The most distinctive residue of this site was a helical phenylalanine, a broad greasy surface with two glutamates close by in sequence. It belongs to the IIA subunit of a lactose/cellobiose transporter of the PTS family, from Entomospira. The binder was a 90-residue helical miniprotein. Both the structures and the outcomes below were computed, by modelling each complex and judging its interface; nothing was measured.

Target sequence: MSEELNLEEAIFTIIASAGEARGKVFEAMSLAEAGKIGEAKARYAEADTELHAAHKIQTGFIQQESGGNPVEISMLFLHAQDHLMTAISEKALTEKIINLHAKVADLDARLRALEGK

Starting design: MSEETKKEIKKIIYEAMMAGDEIQEGVVTSSDSDVEHFEKTRKAQKKLAKSALKLLKKVNNGDDSDEEEVLQALIELIQALIDLIEAAAQ

Folding the sequences together gives this model.
Amino acid sequence: MSEELNLEEAIFTIIASAGEARGKVFEAMSLAEAGKIGEAKARYAEADTELHAAHKIQTGFIQQESGGNPVEISMLFLHAQDHLMTAISEKALTEKIINLHAKVADLDARLRALEGK
Amino acid sequence: MSEETKKEIKKIIYEAMMAGDEIQEGVVTSSDSDVEHFEKTRKAQKKLAKSALKLLKKVNNGDDSDEEEVLQALIELIQALIDLIEAAAQ
Repeated sequence: MSEELNLEEAIFTIIASAGEARGKVFEAMSLAEAGKIGEAKARYAEADTELHAAHKIQTGFIQQESGGNPVEISMLFLHAQDHLMTAISEKALTEKIINLHAKVADLDARLRALEGK
Repeated sequence: MSEETKKEIKKIIYEAMMAGDEIQEGVVTSSDSDVEHFEKTRKAQKKLAKSALKLLKKVNNGDDSDEEEVLQALIELIQALIDLIEAAAQ
């Protein structure tokens, strides 16, 4: 049935998108730690785009249940939701970490300018 | 292809994706990983996911004449998993 095929494909797509976003989030954090703030923000934006796509799929299942067409819950579906929520949480924290590194880099530059006098 | 065989292949797809998730978890929680290691692992995991979805679509939409194509896609899935293991091992 096309609904059954769509559910299986959606589950694996969520897992794939969450994993892709997670990788980019950790890449962004490493770039920020190396002082490459612009590159970190660009990689973070790529992760955000990937998570939006995955979250949209999840929202579709919520809308389906609200309309009275229950979605069969499976261990695969629960695993996909776990990865999505984990990646969302990691992304939110990484944004804060990137912003902090940007402030540290600015303060360091200002201190060096004063010391060079 | 029998329904039993389709279910067995889908189980293999699931197990490969879960193994990939576990491998990524090991890399992102390691204190020794850097951006290059994250990138190599992510790119390999993306190929694994792409191979898994390709195989899933062939299993769900294939007919009896597609058994060779399903086998080819299964080989590609296994190779992608091997590549991910190698990328993660550094």

The phenylalanine is the target's Phe12. In the starting model it was met by the binder's Ile13, Met17, Leu53 and Leu56. Around it, the binder's Asp21 hydrogen-bonded to the target's His79 and His83, while the binder's Arg42 formed salt bridges with the target's Glu20 and Glu27. Each trial below was compared with the parent, meaning the best design so far.

## Trial 1: position 57

The substitution was lysine 57 to aspartate, on the binder's helix 2. The lysine made only light contact with the target's Glu9. The variant was predicted to bind much more weakly, and the parent was kept. The model no longer placed the binder with confidence, so no new contacts can be described. A likely reason is charge: aspartate put a negative group near an acidic residue.

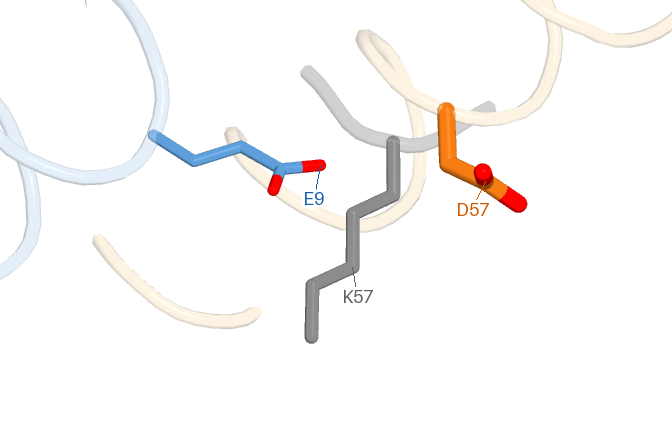
Lysine 57 to aspartate beside the target's Glu9, with the old side chain in gray, the new one in orange and the target residue in blue. Throughout, dashed lines are the polar contacts of just the one model drawn; only those that persist from model to model count as bonds in the text.

## Trial 2: positions 21 and 34

Two substitutions were made together: aspartate 21 to glutamate on helix 1, and aspartate 34 to serine in a loop. Asp21 hydrogen-bonded to the target's His79 and His83, and Asp34 lightly touched the target's Ser30. Predicted binding was about the same, and the parent was not replaced. Glu21 kept both histidine hydrogen bonds and added contact with the target's Ile15, while Ser34 had no steady partner. Glutamate probably served as well as aspartate here because it carries the same charge.

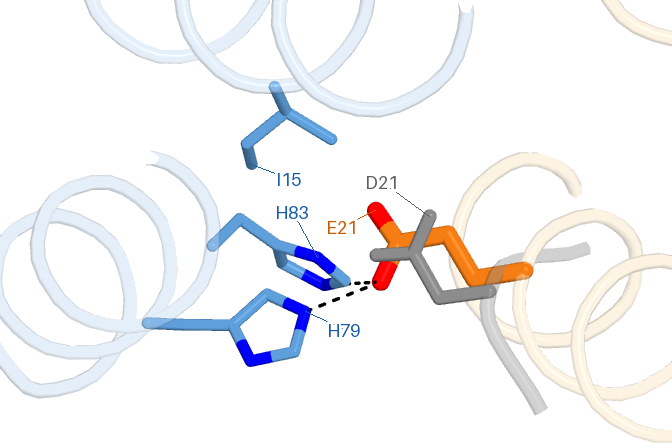
Aspartate 21 to glutamate, with the target's Ile15, His79 and His83.

## Trial 3: positions 13, 35 and 61

This trial combined isoleucine 13 to leucine on helix 1 with valine 35 to arginine and asparagine 61 to leucine on helix 2. Ile13 rested on the target's Phe12, Val35 lay against the target's Glu27 and Leu31, and Asn61 had no steady contact. The triple variant was predicted to bind much more weakly, so the parent stood. Its binding pose was not reliable. Arginine is a poor match for the greasy Leu31, which may have contributed, but the three effects cannot be separated.

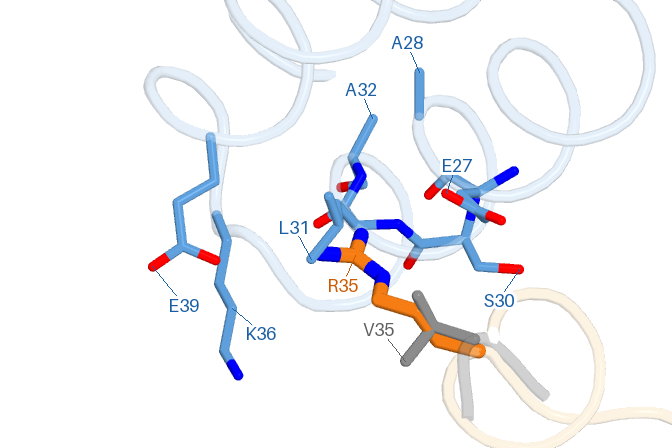
Valine 35 to arginine, the variant laid onto the earlier design's pose, near the target's Glu27, Ser30 and Leu31.

## Trial 4: position 39

Glutamate 39, on helix 2, was changed to glycine. The glutamate formed a salt bridge with the target's Arg43, and its backbone hydrogen-bonded to the target's Glu27, although the two acidic side chains sat close together. Without it, the design was predicted to bind much more weakly, and the parent was retained. The model gave no dependable placement. Glycine has no side chain to pair with Arg43, which probably mattered more than relief from the nearby like charge.

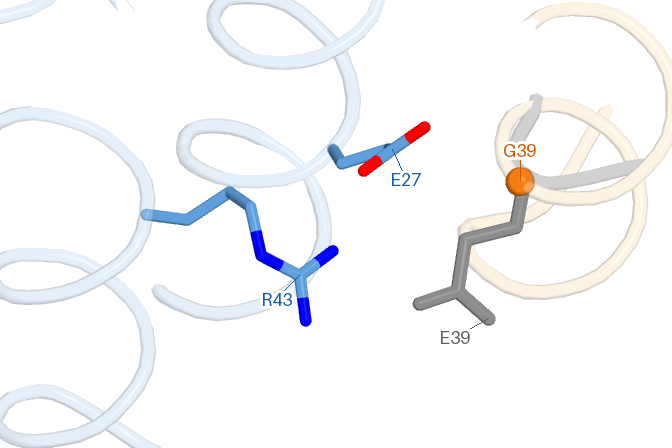
Glutamate 39 to glycine, the variant laid onto the earlier design's pose, with the target's Glu27 and Arg43.

## Trial 5: positions 10, 28 and 56

The three substitutions were lysine 10 to arginine on helix 1, valine 28 to tyrosine in a loop, and leucine 56 to histidine on helix 2. Lys10 paired with the target's Glu8, Val28 touched the target's Phe26, and Leu56 covered the target's Glu8, Glu9 and Phe12. Together they were predicted to bind much more weakly, and the parent was unchanged. No trustworthy pose emerged. Histidine is more polar than leucine and so perhaps a poorer cover for Phe12, though no single change can be blamed.

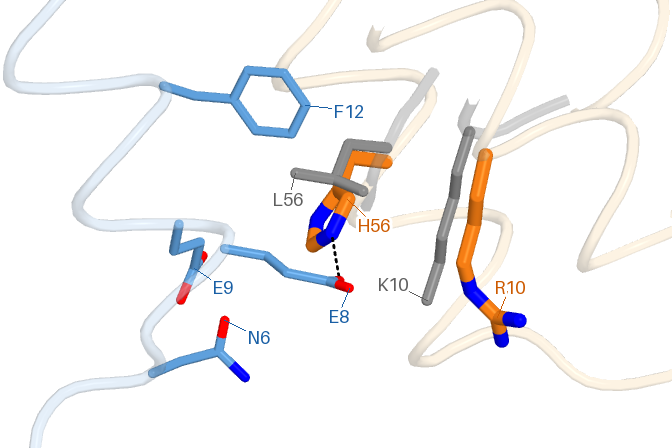
Leucine 56 to histidine and lysine 10 to arginine, near the target's Asn6, Glu8, Glu9 and Phe12.

## Trial 6: positions 38, 52 and 61

All three substitutions lay on helix 2: phenylalanine 38 to lysine, alanine 52 to isoleucine, and asparagine 61 to arginine. Phe38 sat against the target's Phe26, Glu27 and Ser30; Ala52 and Asn61 had no steady contacts. The combination was predicted to bind more tightly and became the new parent. Lys38 kept contact with Phe26 and hydrogen-bonded to Ser30, Ile52 brushed Phe12, and Arg61 formed a salt bridge with the target's Glu9. Added positive charge near acidic residues may have helped, but the trial does not show which change mattered.

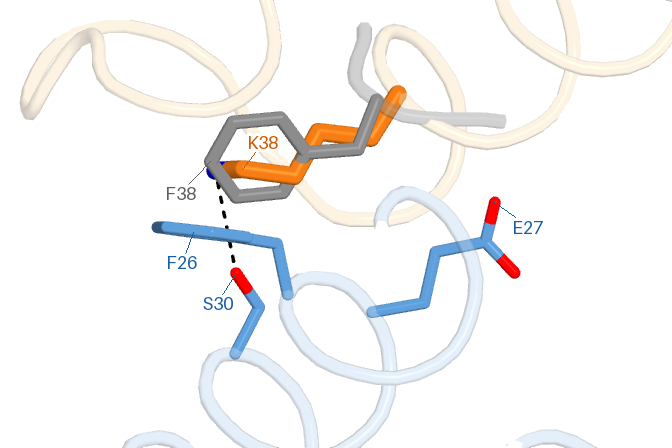
Phenylalanine 38 to lysine, with the target's Phe26, Glu27 and Ser30.

## Trial 7: position 33

Serine 33, in the loop before helix 2, was replaced by arginine. The serine only grazed the target's Ser30. The variant was predicted to bind more weakly, leaving the parent in place. Arg33 found no steady partner on the target, and the binder's Lys38 lost its contact with the target's Phe26. A large charged side chain with nothing to pair with probably offered little in return for the disturbance.

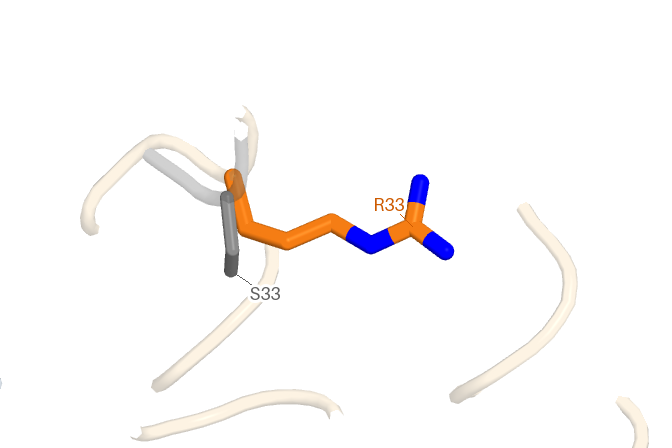
Serine 33 to arginine, with no target residue close enough to be drawn.

## Trial 8: positions 14, 53 and 57

Here tyrosine 14 to leucine on helix 1 was joined by leucine 53 to alanine and lysine 57 to arginine on helix 2. Tyr14 lay on the target's Leu76, Leu53 lightly touched Glu9, Phe12 and Thr13, and Lys57 lightly touched Glu3, Leu5 and Glu9. The set was predicted to bind much more weakly, and the parent was kept. The interface could not be placed reliably. Alanine offers less greasy surface than leucine near Phe12, a possible factor among three.

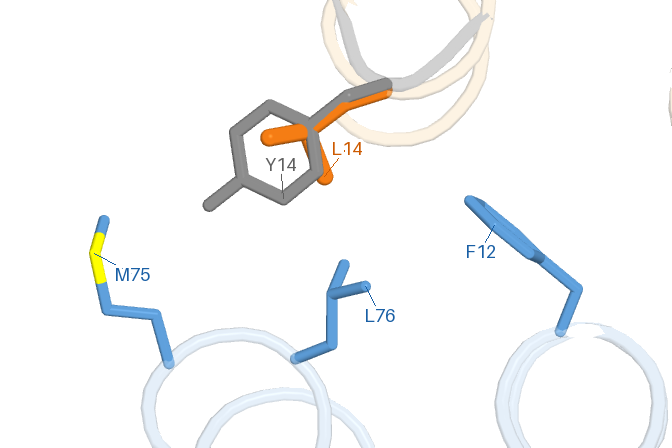
Tyrosine 14 to leucine, the variant laid onto the earlier design's pose, with the target's Phe12, Met75 and Leu76.

## Trial 9: position 39

Position 39 was revisited with glutamate 39 to lysine. In the current parent, the glutamate lay against the target's Glu27. The substitution was predicted to bind more weakly, though the loss was smaller than with glycine, and it was not carried forward. Lys39 ended up near the target's Arg43. Two positive charges in proximity should repel, which would fit the result.

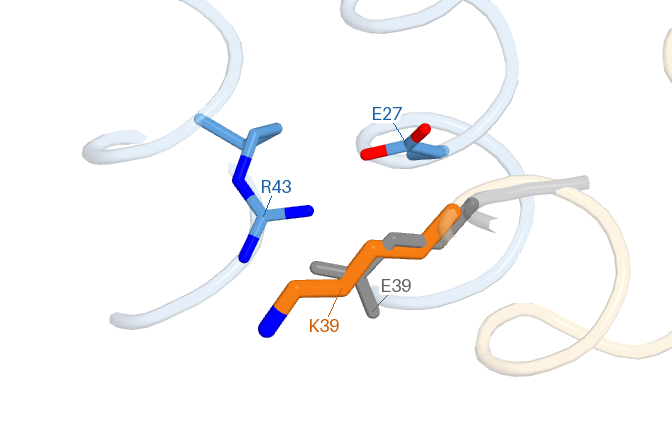
Glutamate 39 to lysine, with the target's Glu27 and Arg43.

## Trial 10: position 49

Alanine 49, on helix 2, was exchanged for serine. The alanine made only slight contact with the target's Ala16. The variant was predicted to bind more tightly and was taken as the new parent. Ser49 settled more firmly against Ala16, while the binder's Glu25 lost its contact with the target's Arg22. Serine is still small, so it could probably sit beside Ala16 without crowding.

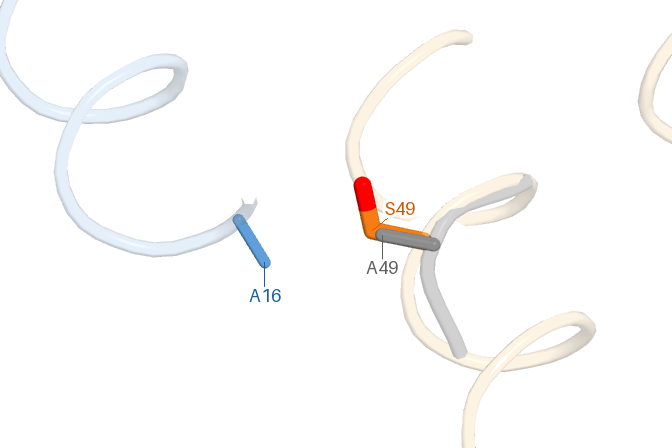
Alanine 49 to serine, beside the target's Ala16.

## Trial 11: position 35

Valine 35, near the start of helix 2, was changed to tryptophan. The valine lay against the target's Leu31. Despite the larger aromatic surface, the design was predicted to bind more weakly, and the parent remained. Trp35 touched both Ser30 and Leu31 of the target, so contact was not lost. The contacts do not explain the drop; tryptophan's bulk may simply have suited this spot less well.

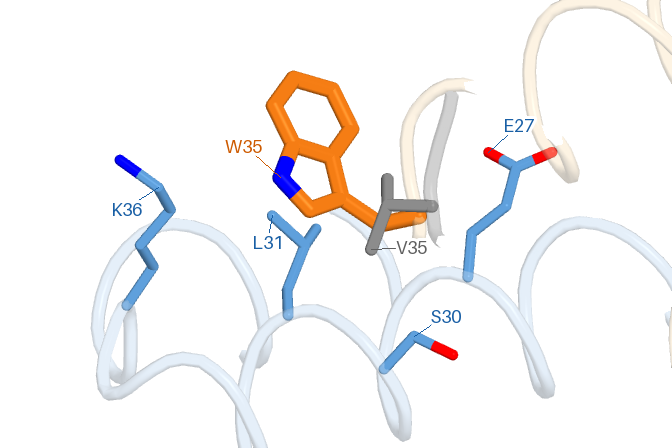
Valine 35 to tryptophan, with the target's Glu27, Ser30, Leu31 and Lys36.

## Trial 12: positions 21 and 74

Aspartate 21 to glutamate returned, now with leucine 74 to lysine on helix 3. Asp21 hydrogen-bonded to the target's His79 and His83, whereas Leu74 had no steady contact. The pair was predicted to bind more tightly and became the parent. The binder shifted on the target: Glu21 lost its histidine contacts, Lys74 met Glu8, Asn60 hydrogen-bonded to Asn6, and Leu71 reached Pro70 and Ile73. Lys10 and Ile13 let go of Glu8 and Phe12. The opposite charges of Lys74 and Glu8 may have favored the new pose, but the two substitutions were not separated.

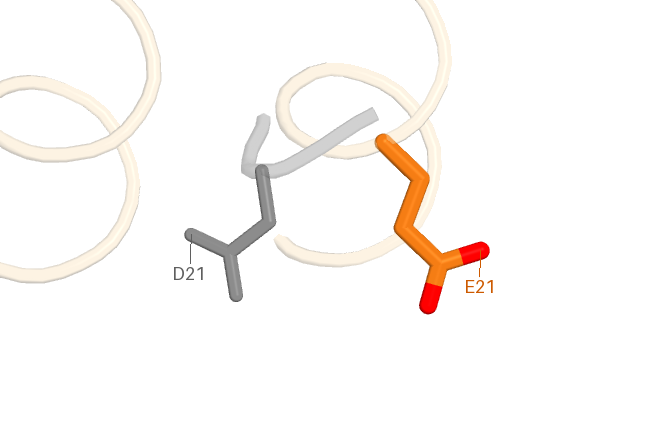
Aspartate 21 to glutamate, the old binder laid onto the new pose, with no target residue close enough to be drawn.

## Trial 13: positions 17 and 55

Methionine 17 to asparagine on helix 1 was combined with leucine 55 to phenylalanine on helix 2. In the shifted pose, neither original residue had a steady target contact. The double variant was predicted to bind much more weakly, and the parent was left alone. No confident arrangement was found. The contacts offer no explanation for so large a loss.

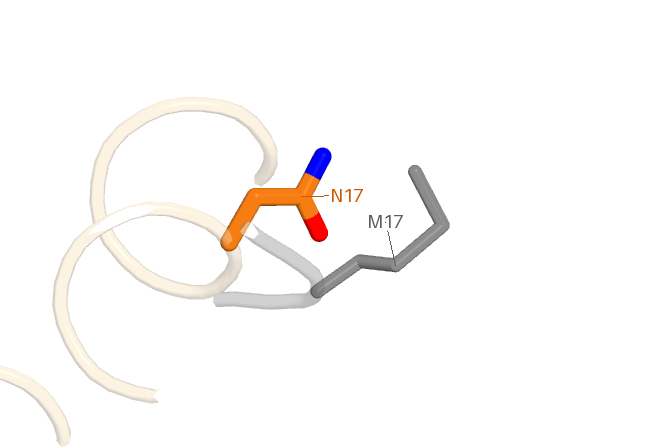
Methionine 17 to asparagine, the variant laid onto the earlier design's pose, with no target residue close enough to be drawn.

## Trial 14: positions 32, 38 and 81

The substitutions were aspartate 32 to tyrosine in a loop, lysine 38 to glutamate on helix 2, and leucine 81 to glycine on helix 3. Asp32 had no steady contact, Lys38 lightly touched Phe26, Glu27 and Ser30, and Leu81 covered Phe12, Ile15 and Ala16. The variant was predicted to bind much more weakly and was set aside. Its placement was uncertain. Glycine removed the greasy side chain facing Phe12 and Ile15, a plausible cause, though the other changes could also have contributed.

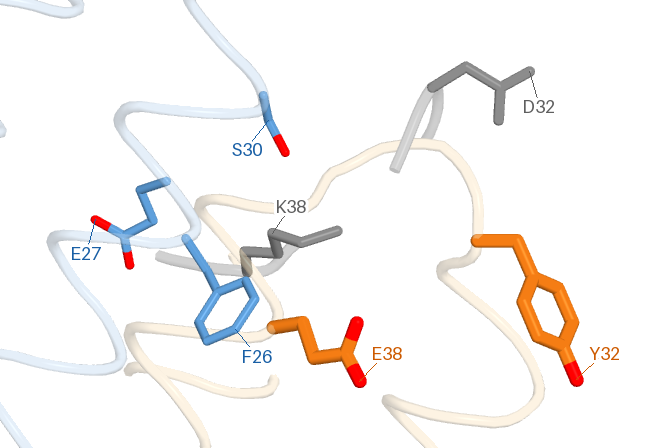
Lysine 38 to glutamate and aspartate 32 to tyrosine, the variant laid onto the earlier design's pose, near the target's Phe26, Glu27 and Ser30.

## Trial 15: positions 31 and 53

Serine 31 to histidine in a loop was paired with leucine 53 to phenylalanine on helix 2. Ser31 had no steady contact, and Leu53 rested on the target's Phe12. Together they were predicted to bind much more weakly, so the parent persisted. The model did not settle on a pose. Phenylalanine is greasy too, so its greater size is a likelier problem than polarity, if position 53 was responsible.

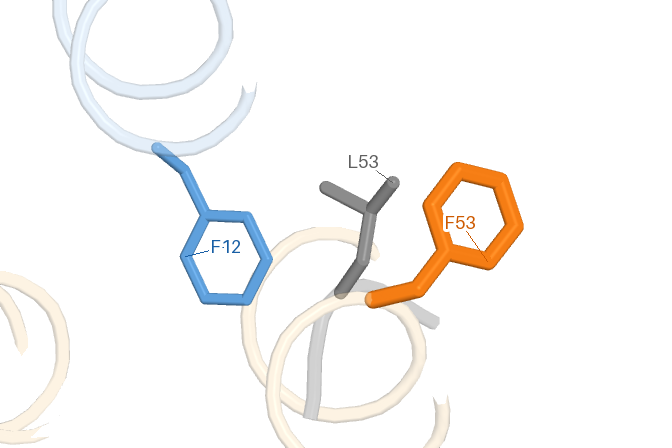
Leucine 53 to phenylalanine, the variant laid onto the earlier design's pose, with the target's Phe12.

## Trial 16: positions 31, 56 and 89

This set comprised serine 31 to alanine, leucine 56 to glutamine on helix 2, and alanine 89 to valine near the end of the chain. Ser31 had no steady contact, Leu56 lay on the target's Glu9 and Phe12, and Ala89 barely met Arg22. The result was predicted to bind much more weakly, and the parent was not displaced. Again the complex was not confidently resolved. Polar glutamine was probably a poorer partner for Phe12 than leucine, but the trial does not isolate it.

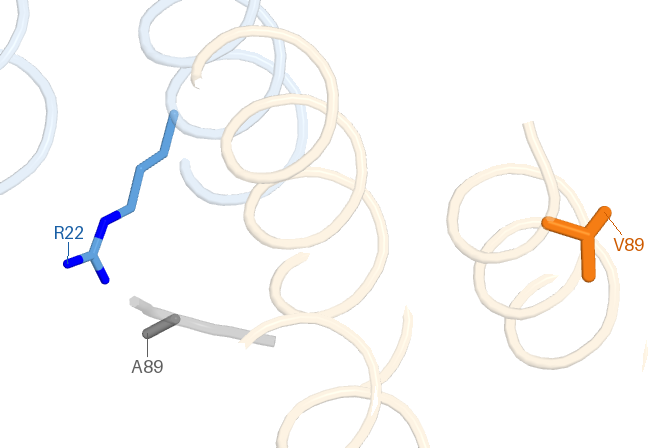
Alanine 89 to valine, the variant laid onto the earlier design's pose, with the target's Arg22.

## Trial 17: position 28

Valine 28, in the loop after helix 1, was changed to leucine. The valine had no steady target contact in the parent. The variant was predicted to bind more weakly and was not adopted. Leu28 did gain contact with the target's Arg22, Gly23 and Phe26, and Lys10 regained its salt bridge with Glu8. However, the pose shifted, and the binder lost the Lys46 salt bridge with Glu20 and the Asn60 hydrogen bond to Asn6. Those lost polar links may have outweighed the added greasy contact.

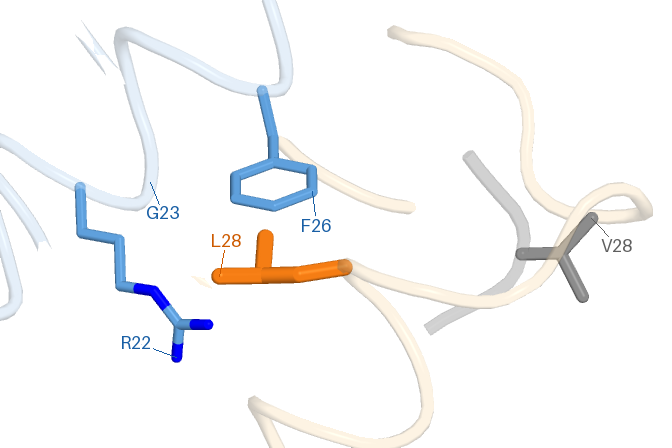
Valine 28 to leucine, the old binder laid onto the new pose, with the target's Arg22, Gly23 and Phe26.

## The final design

The best design was the parent established in trial 12. It carried glutamate 21, lysine 38, serine 49, isoleucine 52, arginine 61 and lysine 74, and was predicted to bind far more tightly than the starting design, with a confidently modelled interface.

Final design: MSEETKKEIKKIIYEAMMAGEEIQEGVVTSSDSDVEHKEKTRKAQKKLSKSILKLLKKVNRGDDSDEEEVLQAKIELIQALIDLIEAAAQ

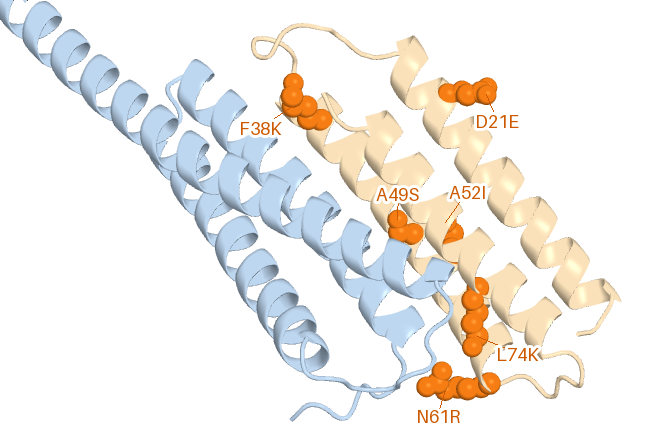
The whole final complex, with the target in pale blue, the binder in pale orange, and the side chains that differ from the start as orange spheres.

## What this target wants from a binder

The predictions favored an interface carried by the binder's helices 2 and 3. Greasy side chains belonged around the target's Phe12: Ile52, Leu53 and Leu56 from helix 2, and Ile78 and Leu81 from helix 3. Every replacement tried at 53, 56 or 81 accompanied a large predicted loss, but always alongside other changes. Ile82 and Ile85 extended this surface toward His79 and His83, and were not tested.

Charge had to match locally. Position 39 favored an acid facing the target's Arg43; glycine and lysine, each tried alone, were both worse. Position 57 favored lysine near Glu9, and aspartate alone was much worse. Arg42 and Lys46 paired with Glu20, and Lys74 lay near Glu8, so basic side chains looked suitable there, though the first two were never varied.

Small or modest side chains suited the edges: serine at 49, and valine at 28 and 35, where leucine and tryptophan respectively were worse. The predictions advise against acids near the target's Glu9, unpaired bulk such as arginine at 33, and judging a substitution by added contacts alone.